Q: The target is a DUF4177 domain-containing protein from a Chloroflexota bacterium, possibly just one domain of it.

Target sequence: MVLRRFAAKEAITLAAWEYKIAYVDFRGRISSEGVEFIRQQGEHRTSFATRYLSTLGQDGWELAAVHPLIRTESSYFILKRPATEAKKEG

Starting antibody Fv, numbered sequentially along each chain: VH: QVQLKQSGPGLVQPSQSLSITCTVSGFTGDDYTDHWVRQSPGKGLEWLGVILRRGSTDYNTPFTSRLSINKDNSKSQVFFKMNSLQSNDTAIYYCAREPLDEADYIDYWGQGTLVTVSA VL: DILLTQSPVILSVSPGERVSFSCRASQSVSSYLHWYQQRTNGSPRLLIKYATTLMDGIPSRFSGSGSGTDFTLSINSVESEDIADYYCQQTKNIRLTFGAGTKLELK

Folding the sequences together gives this model.
């Protein structure tokens, strides 16, 4: 019977988070970091919001919170992803 | 058939209040953005204010102290009230509605209400 | 506020001629610029949304072009029913503004 010492635990590296904030105005227009995401002609505002979120989701973004701005009927979308969420290999 | 139908007075005395009701029909749902716009020979088309989908309002700066826009979705009505009218408030007043889902422009207008403020 | 400057003030043309209406914004409105027709005693009627998109039921002789600050409405062959005032209007902001209009009249 062979007694083995436990190996040292691997160093725990805490994942850092990357954040993105999108502004959704009262018309449902979406912009982030000075860039407007363009609605397709005839697109319903909920379909547009879904397409925006799904596009970001393909790049690893998760919607973490929605902060409503009641007086202007607008909102912030607060998205996050792990800071190591880099481009996938092709 | 979609329609915005306006009612309200044609002649108003100086310093009195103006009230116009816009009754909407033929639209699906309740959460529309509605604008009020007036038109006069001297100033053309002038935006007065908006009531947003959930009832928040924004008014053009010269009118903030005397303009009130409200709505009652159960009656399909939007209400315009402006106080302290003077002769330069003589104009045609319109309600106007943005489309529900593609809300980046106004595509429906009321017939207009001519308001004359006696000198 | 975003100032919209329309020119000329009046266009006088013969039937069948091509006309162009100019609208210039004091700052970029992207493509959030719309064109309206108003006939005598009528309410404004939306012709063109998003600078270039013809509304359903508007004759194909109408067209729009431009983005940012410089916009053009064109009628490629004017008809007598086109006698009206033409306005540009922006929805870039919550506070809307209109141009002063261009009057189209026939000679």
């Amino acid at each position: 019977m062979v007694l083995r010492r436990f190996a040292a635990k691997e160093a725990i590296t805490l994942a850092a988070w990357e954040y993105k904030i999108a502004y959704v105005d009262f018309r449902g227009r979406i912009s982030s970091e000075g860039v407007e995401f363009i609605r397709q002609q005839g697109e319903h505002r909920t379909s547009f919001a879904t397409r925006y979120l799904s596009t970001l989701g393909q790049d690893g973004w998760e919607l973490a919170a929605v902060h409503p701005l009641i007086r202007t009927e607008s909102s912030y979308f607060i998205l996050k992803r792990p800071a190591t969420e880099a481009k996938k290999e092709g | 058939q979609v329609q915005l139908k306006q009612s309200g007075p044609g002649l108003v005395q100086p310093s009195q209040s103006l009230s116009i009701t816009c009754t909407v029909s033929g639209f699906t749902g309740d959460d529309y953005t509605d604008h009020w716009v007036r038109q006069s020979p001297g100033k053309g088309l002038e935006w007065l204010g908006v009531i947003l989908r959930r009832g928040s309002t924004d008014y053009n700066t010269p009118f903030t102290s005397r303009l009130s826009i409200n709505k009652d979705n159960s009656k399909s009505q939007v209400f315009f009230k402006m106080n302290s009218l003077q002769s330069n408030d003589t104009a045609i007043y319109y309600c106007a509605r943005e489309p529900l889902d593609e809300a980046d422009y106004i595509d429906y207008w009321g017939q207009g209400t001519l308001v004359t403020v006696s000198a | 506020d975003i100032l919209l400057t329309q020119s000329p003030v009046i266009l006088s043309v013969s039937p069948g001629e091509r006309v162009s209406f100019s609208c210039r914004a004091s700052q970029s409105v992207s493509s959030y610029l719309h064109w309206y027709q108003q006939r005598t005693n009528g309410s404004p009627r939306l012709l063109i949304k998003y600078a270039t998109t013809l509304m359903d039921g508007i004759p194909s002789r109408f067209s729009g072009s431009g983005s940012g600050t410089d916009f053009t409405l064109s009628i490629n062959s004017v008809e007598s029913e086109d006698i009206a005032d033409y306005y540009c209007q922006q929805t870039k902001n919550i506070r809307l503004t209109f141009g002063a209009g261009t009057k189209l009249e026939l000679k």

A: Every structure and every change in binding described here is a prediction, not a measurement.

Q: With H: and L: marking the antibody's heavy and light chains, and target residues left unprefixed, what does H:D104S do?

A: Predicted binding is stronger, and this design becomes the reference. In CDR-H3, H:D104 forms salt bridges with R29 and R39, whereas the smaller, neutral serine only hydrogen-bonds to R29. Contacts from H:R53 to R45, H:A103 to R27 and L:T53 to Q41 also disappear. These losses do not explain the gain.

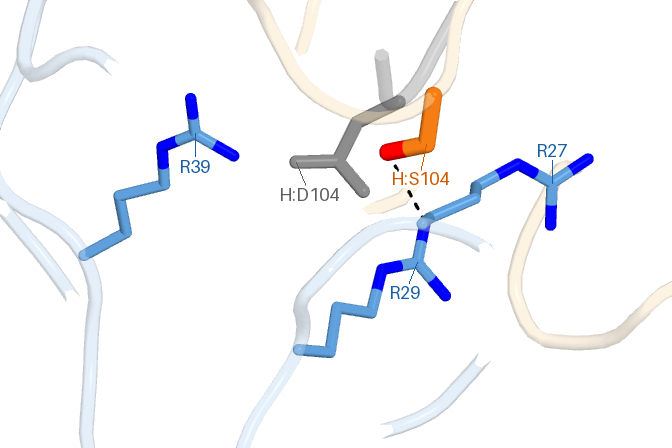
H:D104S near R27, R29 and R39, with the old side chain gray, the new one orange and target residues blue. Dashes in these pictures mark polar contacts in a single prediction; a bond that most other predictions lack is treated as absent in the text.

Q: What about L:Y32S+L:T91S?

A: It ranks far lower, so the reference stays. L:Y32 in CDR-L1 lies against R29 and E36 and hydrogen-bonds to E36, while L:T91 in CDR-L3 hydrogen-bonds to R27 and R29. The variant cannot be placed reliably on the target. Shrinking both side chains may remove support around R29, but their effects cannot be separated.

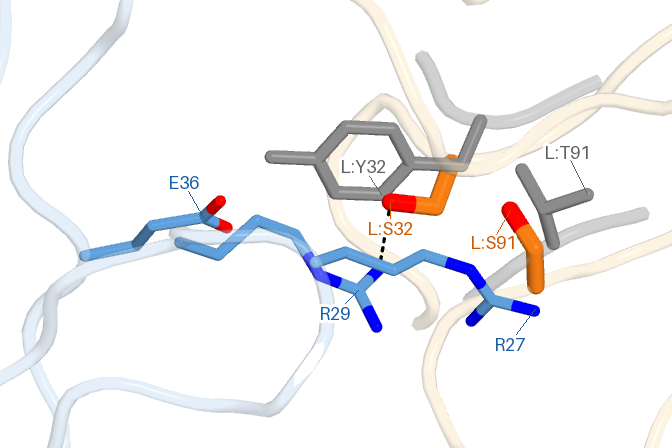
L:Y32S and L:T91S beside R27, R29 and E36.

Q: How does H:R53W+L:Y32F fare?

A: It is expected to be a stronger binder and takes over as the reference. In CDR-H2, tryptophan removes a positive charge close to R45 and retains the backbone hydrogen bond to E73. L:F32 still rests on R29 but gives up the tyrosine's contacts with E36. Elsewhere, H:D31 gains a salt bridge with R45, H:T33 meets F26 and H:L100 meets R27, while L:K92 loses its bond to R29. Relief of charge repulsion is plausible, though neither change is tested alone.

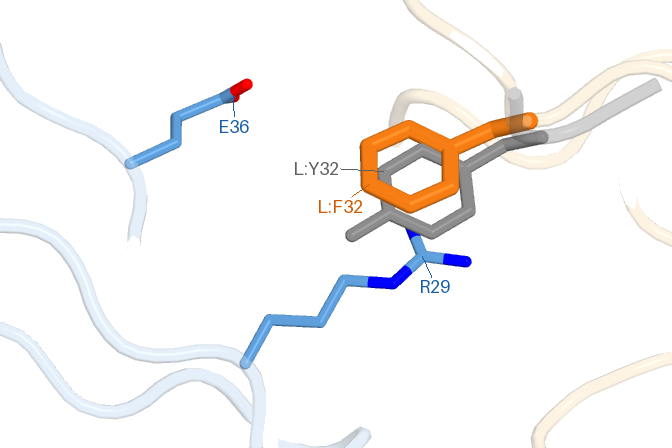
L:Y32F with R29 and E36.

Q: And H:G29S?

A: It ranks about level with the reference and is not carried forward. Neither glycine nor serine makes a lasting target contact from this CDR-H1 position, which probably explains the indifference.

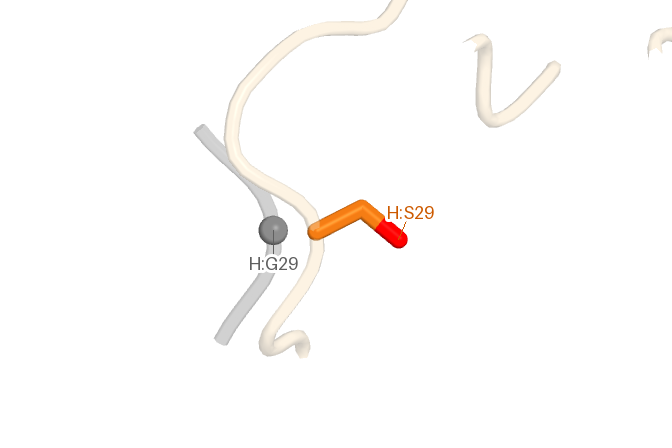
H:G29S, with no target residue near enough to draw.

Q: What happens with H:G55L+L:F32Y?

A: The pair is computed to be unfavorable and is dropped. Tyrosine recovers its contacts with E36, H:L55 keeps the backbone bond to E73, and H:E102 and L:K92 pick up contacts with G42 and R29. However, the H:D31 salt bridge to R45 goes, as does the packing of H:E98 and H:L100 against R27. Glycine may allow a CDR-H2 shape that leucine strains, though the tyrosine could also contribute.

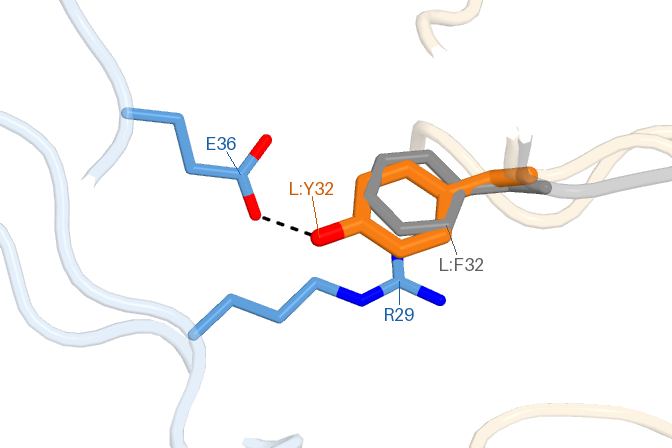
L:F32Y next to R29 and E36.

Q: Where does H:L52E+L:S30N land?

A: It scores far below the reference. H:L52 in CDR-H2 nestles against F26 and E73, and L:S30 in CDR-L1 hydrogen-bonds to E36. No dependable binding arrangement emerges for the variant. Glutamate would put a negative charge beside an aromatic ring and another glutamate, a likely mismatch, but the asparagine's share is unknown.

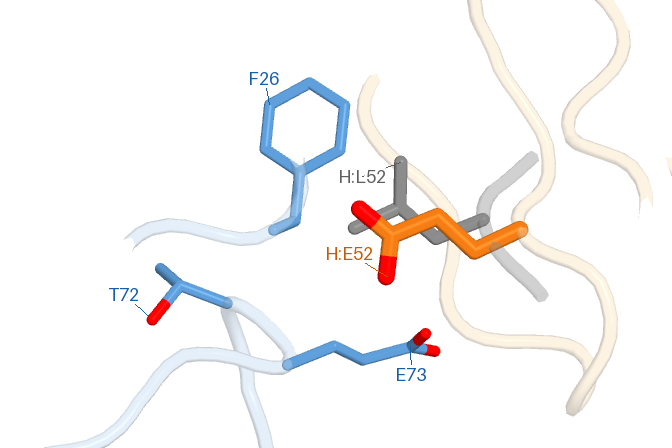
H:L52E overlaid on the earlier design's pose, with F26, T72 and E73.

Q: What of H:L52E+H:R54W+L:I94M?

A: Predicted binding is much weaker. In the reference, H:L52 and L:I94 both touch F26, while H:R54 lies along E73 and bonds to it through the backbone. The variant's position is too uncertain to read contacts from. The recurrence of H:L52E adds to the suspicion against it without isolating it.

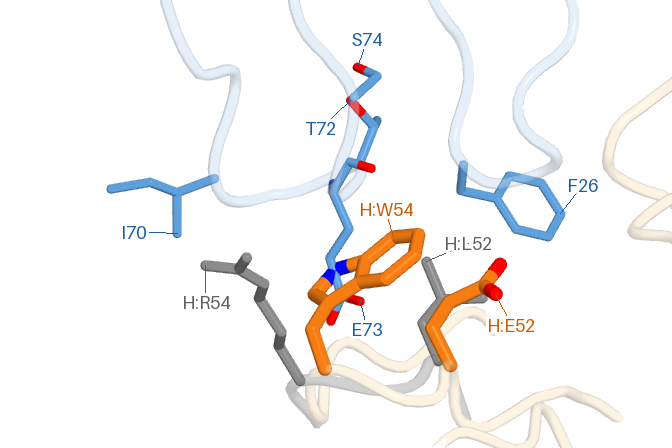
H:L52E and H:R54W superimposed on the earlier design's pose, near F26, I70, T72 and E73.

Q: What does H:E102S do by itself?

A: It ranks much lower. H:E102 in CDR-H3 makes a backbone hydrogen bond to R39, whereas serine only grazes that residue. The bond from H:S56 to the I70 backbone is lost too, along with the backbone pairing of H:D101 and R45. Since serine has the same backbone atoms, the glutamate side chain may help position the loop.

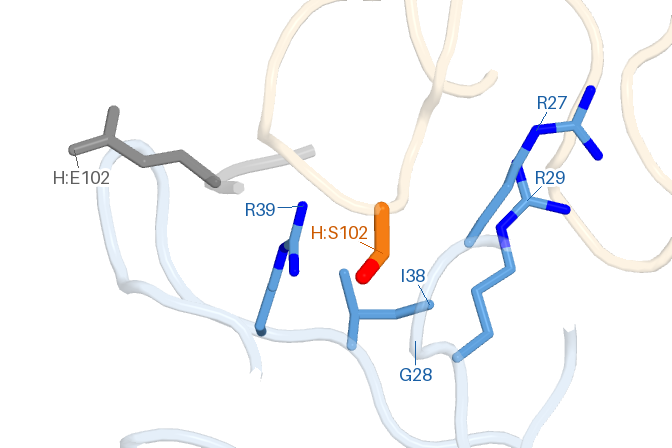
H:E102S with R27, R29, I38 and R39, the old binder laid onto the new pose.

Q: How about H:D101F+L:I94E?

A: This is expected to be a far weaker binder, and its placement is unresolved. In the reference, H:D101 sits against the target's histidine H44 and pairs backbones with R45, and L:I94 touches F26. A bulky ring might crowd the first site, and a charge might suit the second poorly. Either could account for the result.

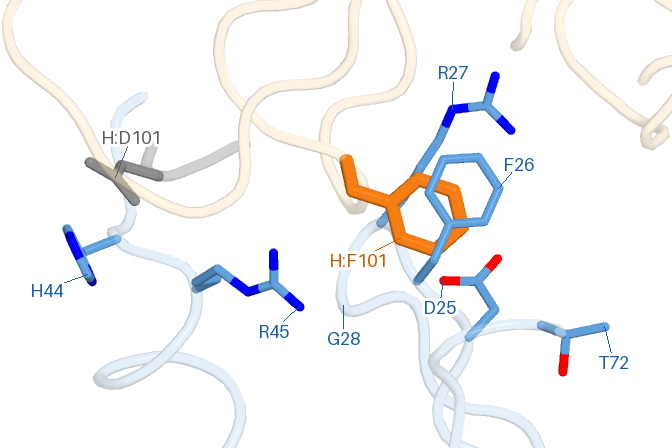
H:D101F set onto the earlier design's pose, among F26, R27, H44 and R45.

Q: Take H:L52V+L:F32L. What is the result?

A: It scores well below the reference, with no trustworthy pose. Both positions stay hydrophobic, but valine has less reach toward F26 and E73, and leucine lacks the flat ring that H-bond-free stacking on R29 can exploit. Shape may therefore matter as well as hydrophobicity, at one site or both.

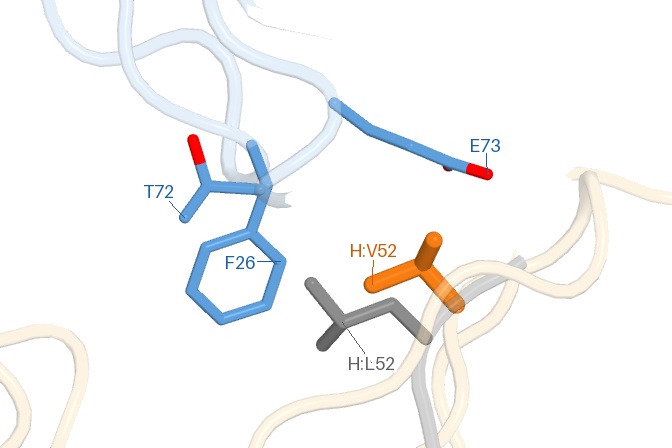
H:L52V beside F26, T72 and E73.

Q: And H:L52K+H:G55R+H:D101E?

A: The combination is computed to be strongly unfavorable. It puts a charge where H:L52 meets F26, replaces the glycine bonded to E73, and lengthens the acid beside H44 and R45. Positive residues near E73 might seem complementary, yet no convincing complex forms in the prediction, and no single cause can be assigned.

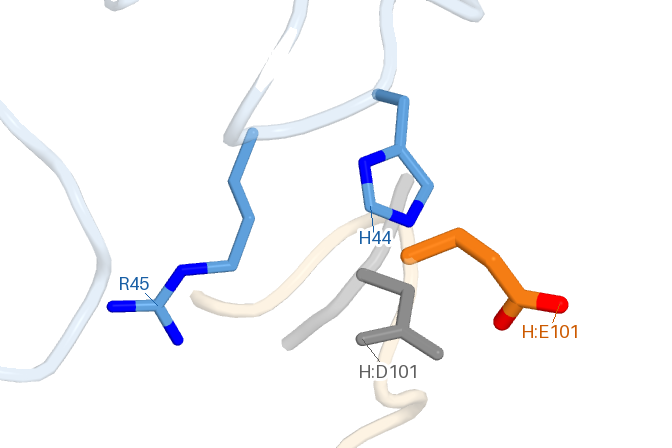
H:D101E mapped onto the earlier design's pose, with H44 and R45.

Q: What comes of H:R54L+H:D101N+L:T91E?

A: It scores above the reference and replaces it. H:L54 keeps the arginine's packing and backbone bond at E73, so that contact needs no positive charge. H:N101 retains the aspartate's contacts with H44 and R45, adding a hydrogen bond to R45 and a backbone bond to R39. L:E91 forms salt bridges with R27 and R29, where threonine offered only hydrogen bonds. H:L52 also reaches T72, and H:L100 reaches R45. An acid between arginines and a compact amide both look well matched, but the credit belongs to the set.

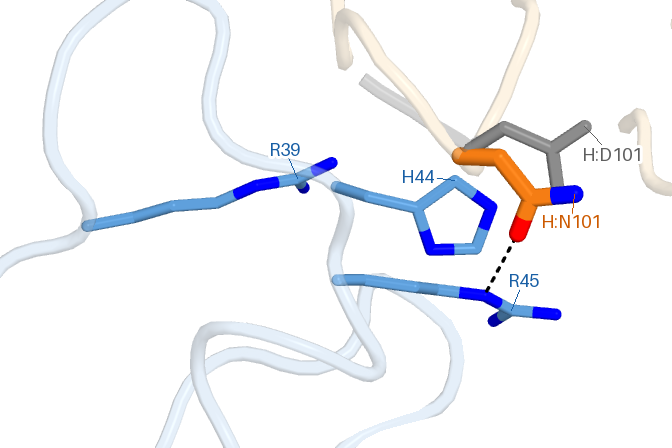
H:D101N with R39, H44 and R45.

Q: How does H:L52F+H:G55D+H:N101Y compare?

A: It ranks far below the new reference. H:F52 touches the same residues as leucine, and H:D55 keeps the backbone bond to E73 while bringing a like charge near it. H:Y101 holds on to R39 but loses H44 and R45. H:L100 also leaves R45, and H:S56 loses the R71 backbone. New contacts from H:E102 to R39 and G42, and from L:F32 to I38, do not appear to compensate. The weakened grip around R45 is one possible cause.

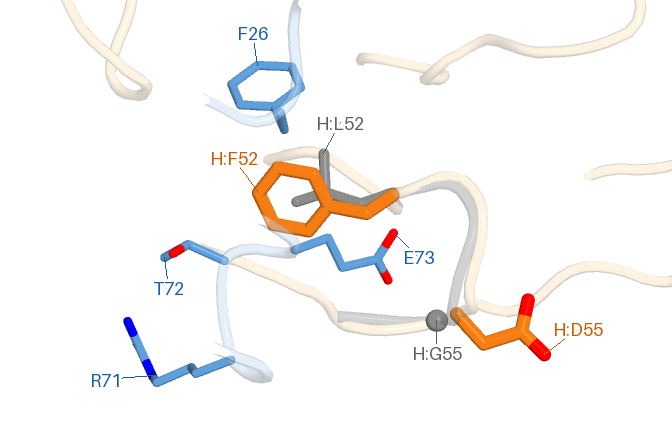
H:L52F and H:G55D near F26, R71, T72 and E73.

Q: What does H:E98L do?

A: Predicted binding is far weaker. H:E98 in CDR-H3 lies against R27 and forms a salt bridge with it, while leucine makes no persistent target contact. L:E91 also loses its packing on R27 and L:N93 its backbone bond there, although H:E102 gains a bond to R39. This lone change suggests that the glutamate holds R27 where both chains can engage it.

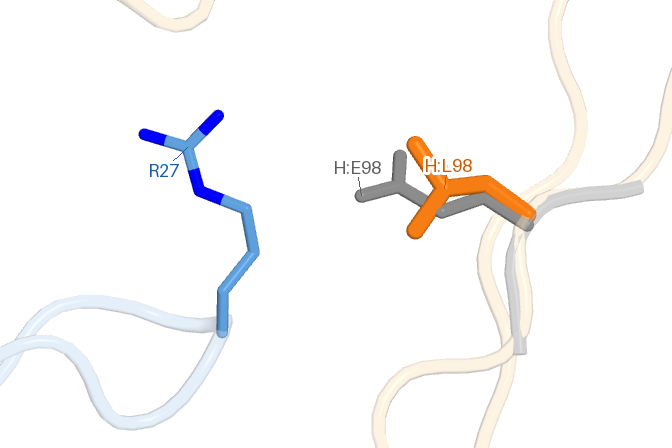
H:E98L and R27.

Q: And H:E98L+H:D107T?

A: This design also scores far below the reference. Leucine merely brushes R27, with no salt bridge, and position H:107 stays clear of the target with either side chain. The missing charge at H:98 is probably enough to explain it.

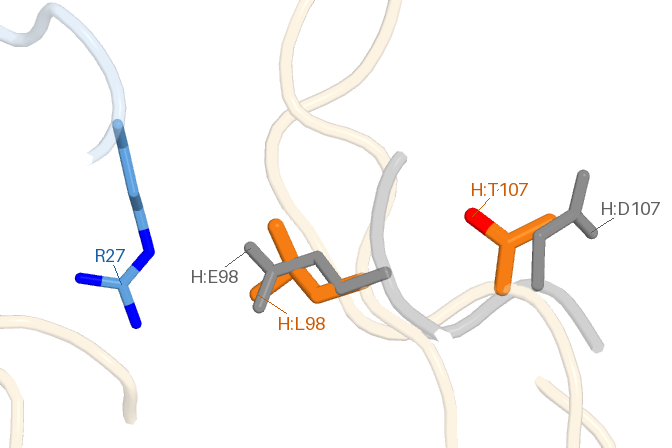
H:E98L and H:D107T, with R27.

Q: What about H:E98L+H:P99Q+L:I94T?

A: It is expected to be a much weaker binder. H:L98 again fails to hold R27, neither residue at H:99 engages the target consistently, and L:T94 still touches F26. H:L100 loses its contact with R45, H:N101 its backbone pairing there, and L:E91 its packing against R27. Because H:E98L is so costly alone, little can be inferred about the other changes.

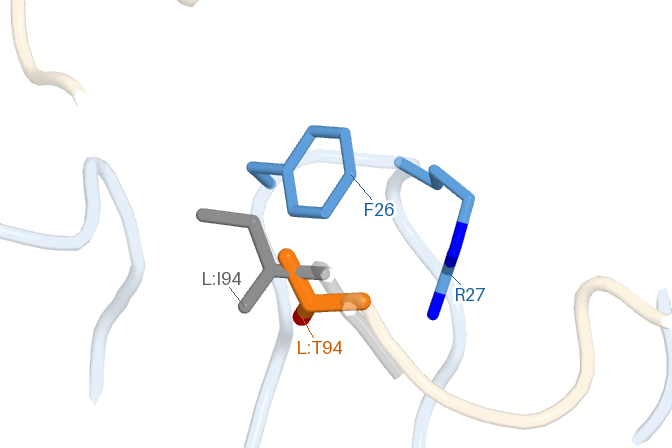
L:I94T beside F26 and R27.

Q: Which design comes out best overall?

A: The one carrying H:R53W+H:R54L+H:D101N+H:D104S+L:Y32F+L:T91E. It ranks far higher than the start, with a moderately confident predicted interface.

Its sequence: VH: QVQLKQSGPGLVQPSQSLSITCTVSGFTGDDYTDHWVRQSPGKGLEWLGVILWLGSTDYNTPFTSRLSINKDNSKSQVFFKMNSLQSNDTAIYYCAREPLNEASYIDYWGQGTLVTVSA VL: DILLTQSPVILSVSPGERVSFSCRASQSVSSFLHWYQQRTNGSPRLLIKYATTLMDGIPSRFSGSGSGTDFTLSINSVESEDIADYYCQQEKNIRLTFGAGTKLELK

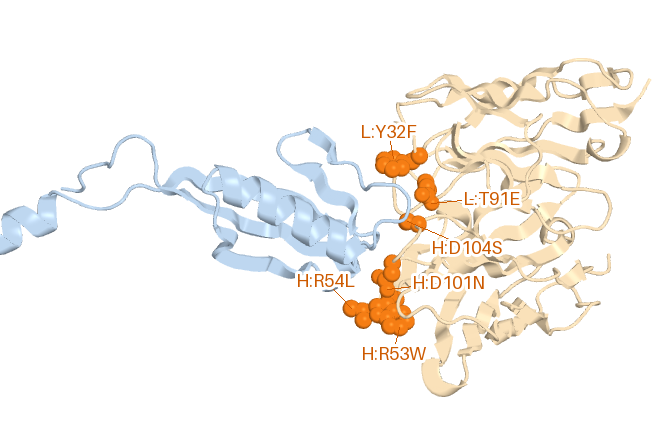
The whole final complex, with the target pale blue, the binder pale orange and side chains that differ from the start as orange spheres.

Q: What does this target want from a binder?

A: The predictions favor well-placed acids facing its arginines: H:E98 at R27, L:E91 at R27 and R29, and H:D31 at R45. Evidence is clearest for H:E98. Acids are not preferred everywhere, since serine ranks above aspartate at H:104. In CDR-H3, the predictions also favor keeping H:E102 and having compact, polar H:N101 beside H44 and R45.

Around F26, the best design uses hydrophobic H:L52, H:L100 and L:I94, with aromatic L:F32 against R29. CDR-H2 holds E73 largely through its backbone, with uncharged H:W53 and H:L54, glycine at H:55, and H:S56 also bonding to I70 and R71.

The predictions argue against removing the acid at H:98 or swapping H:E102 for serine. More tentatively, because these changes come only in combinations, they disfavor replacing H:L52 or H:G55, enlarging H:101, losing the ring at L:32 and keeping a positive charge at H:53 near R45.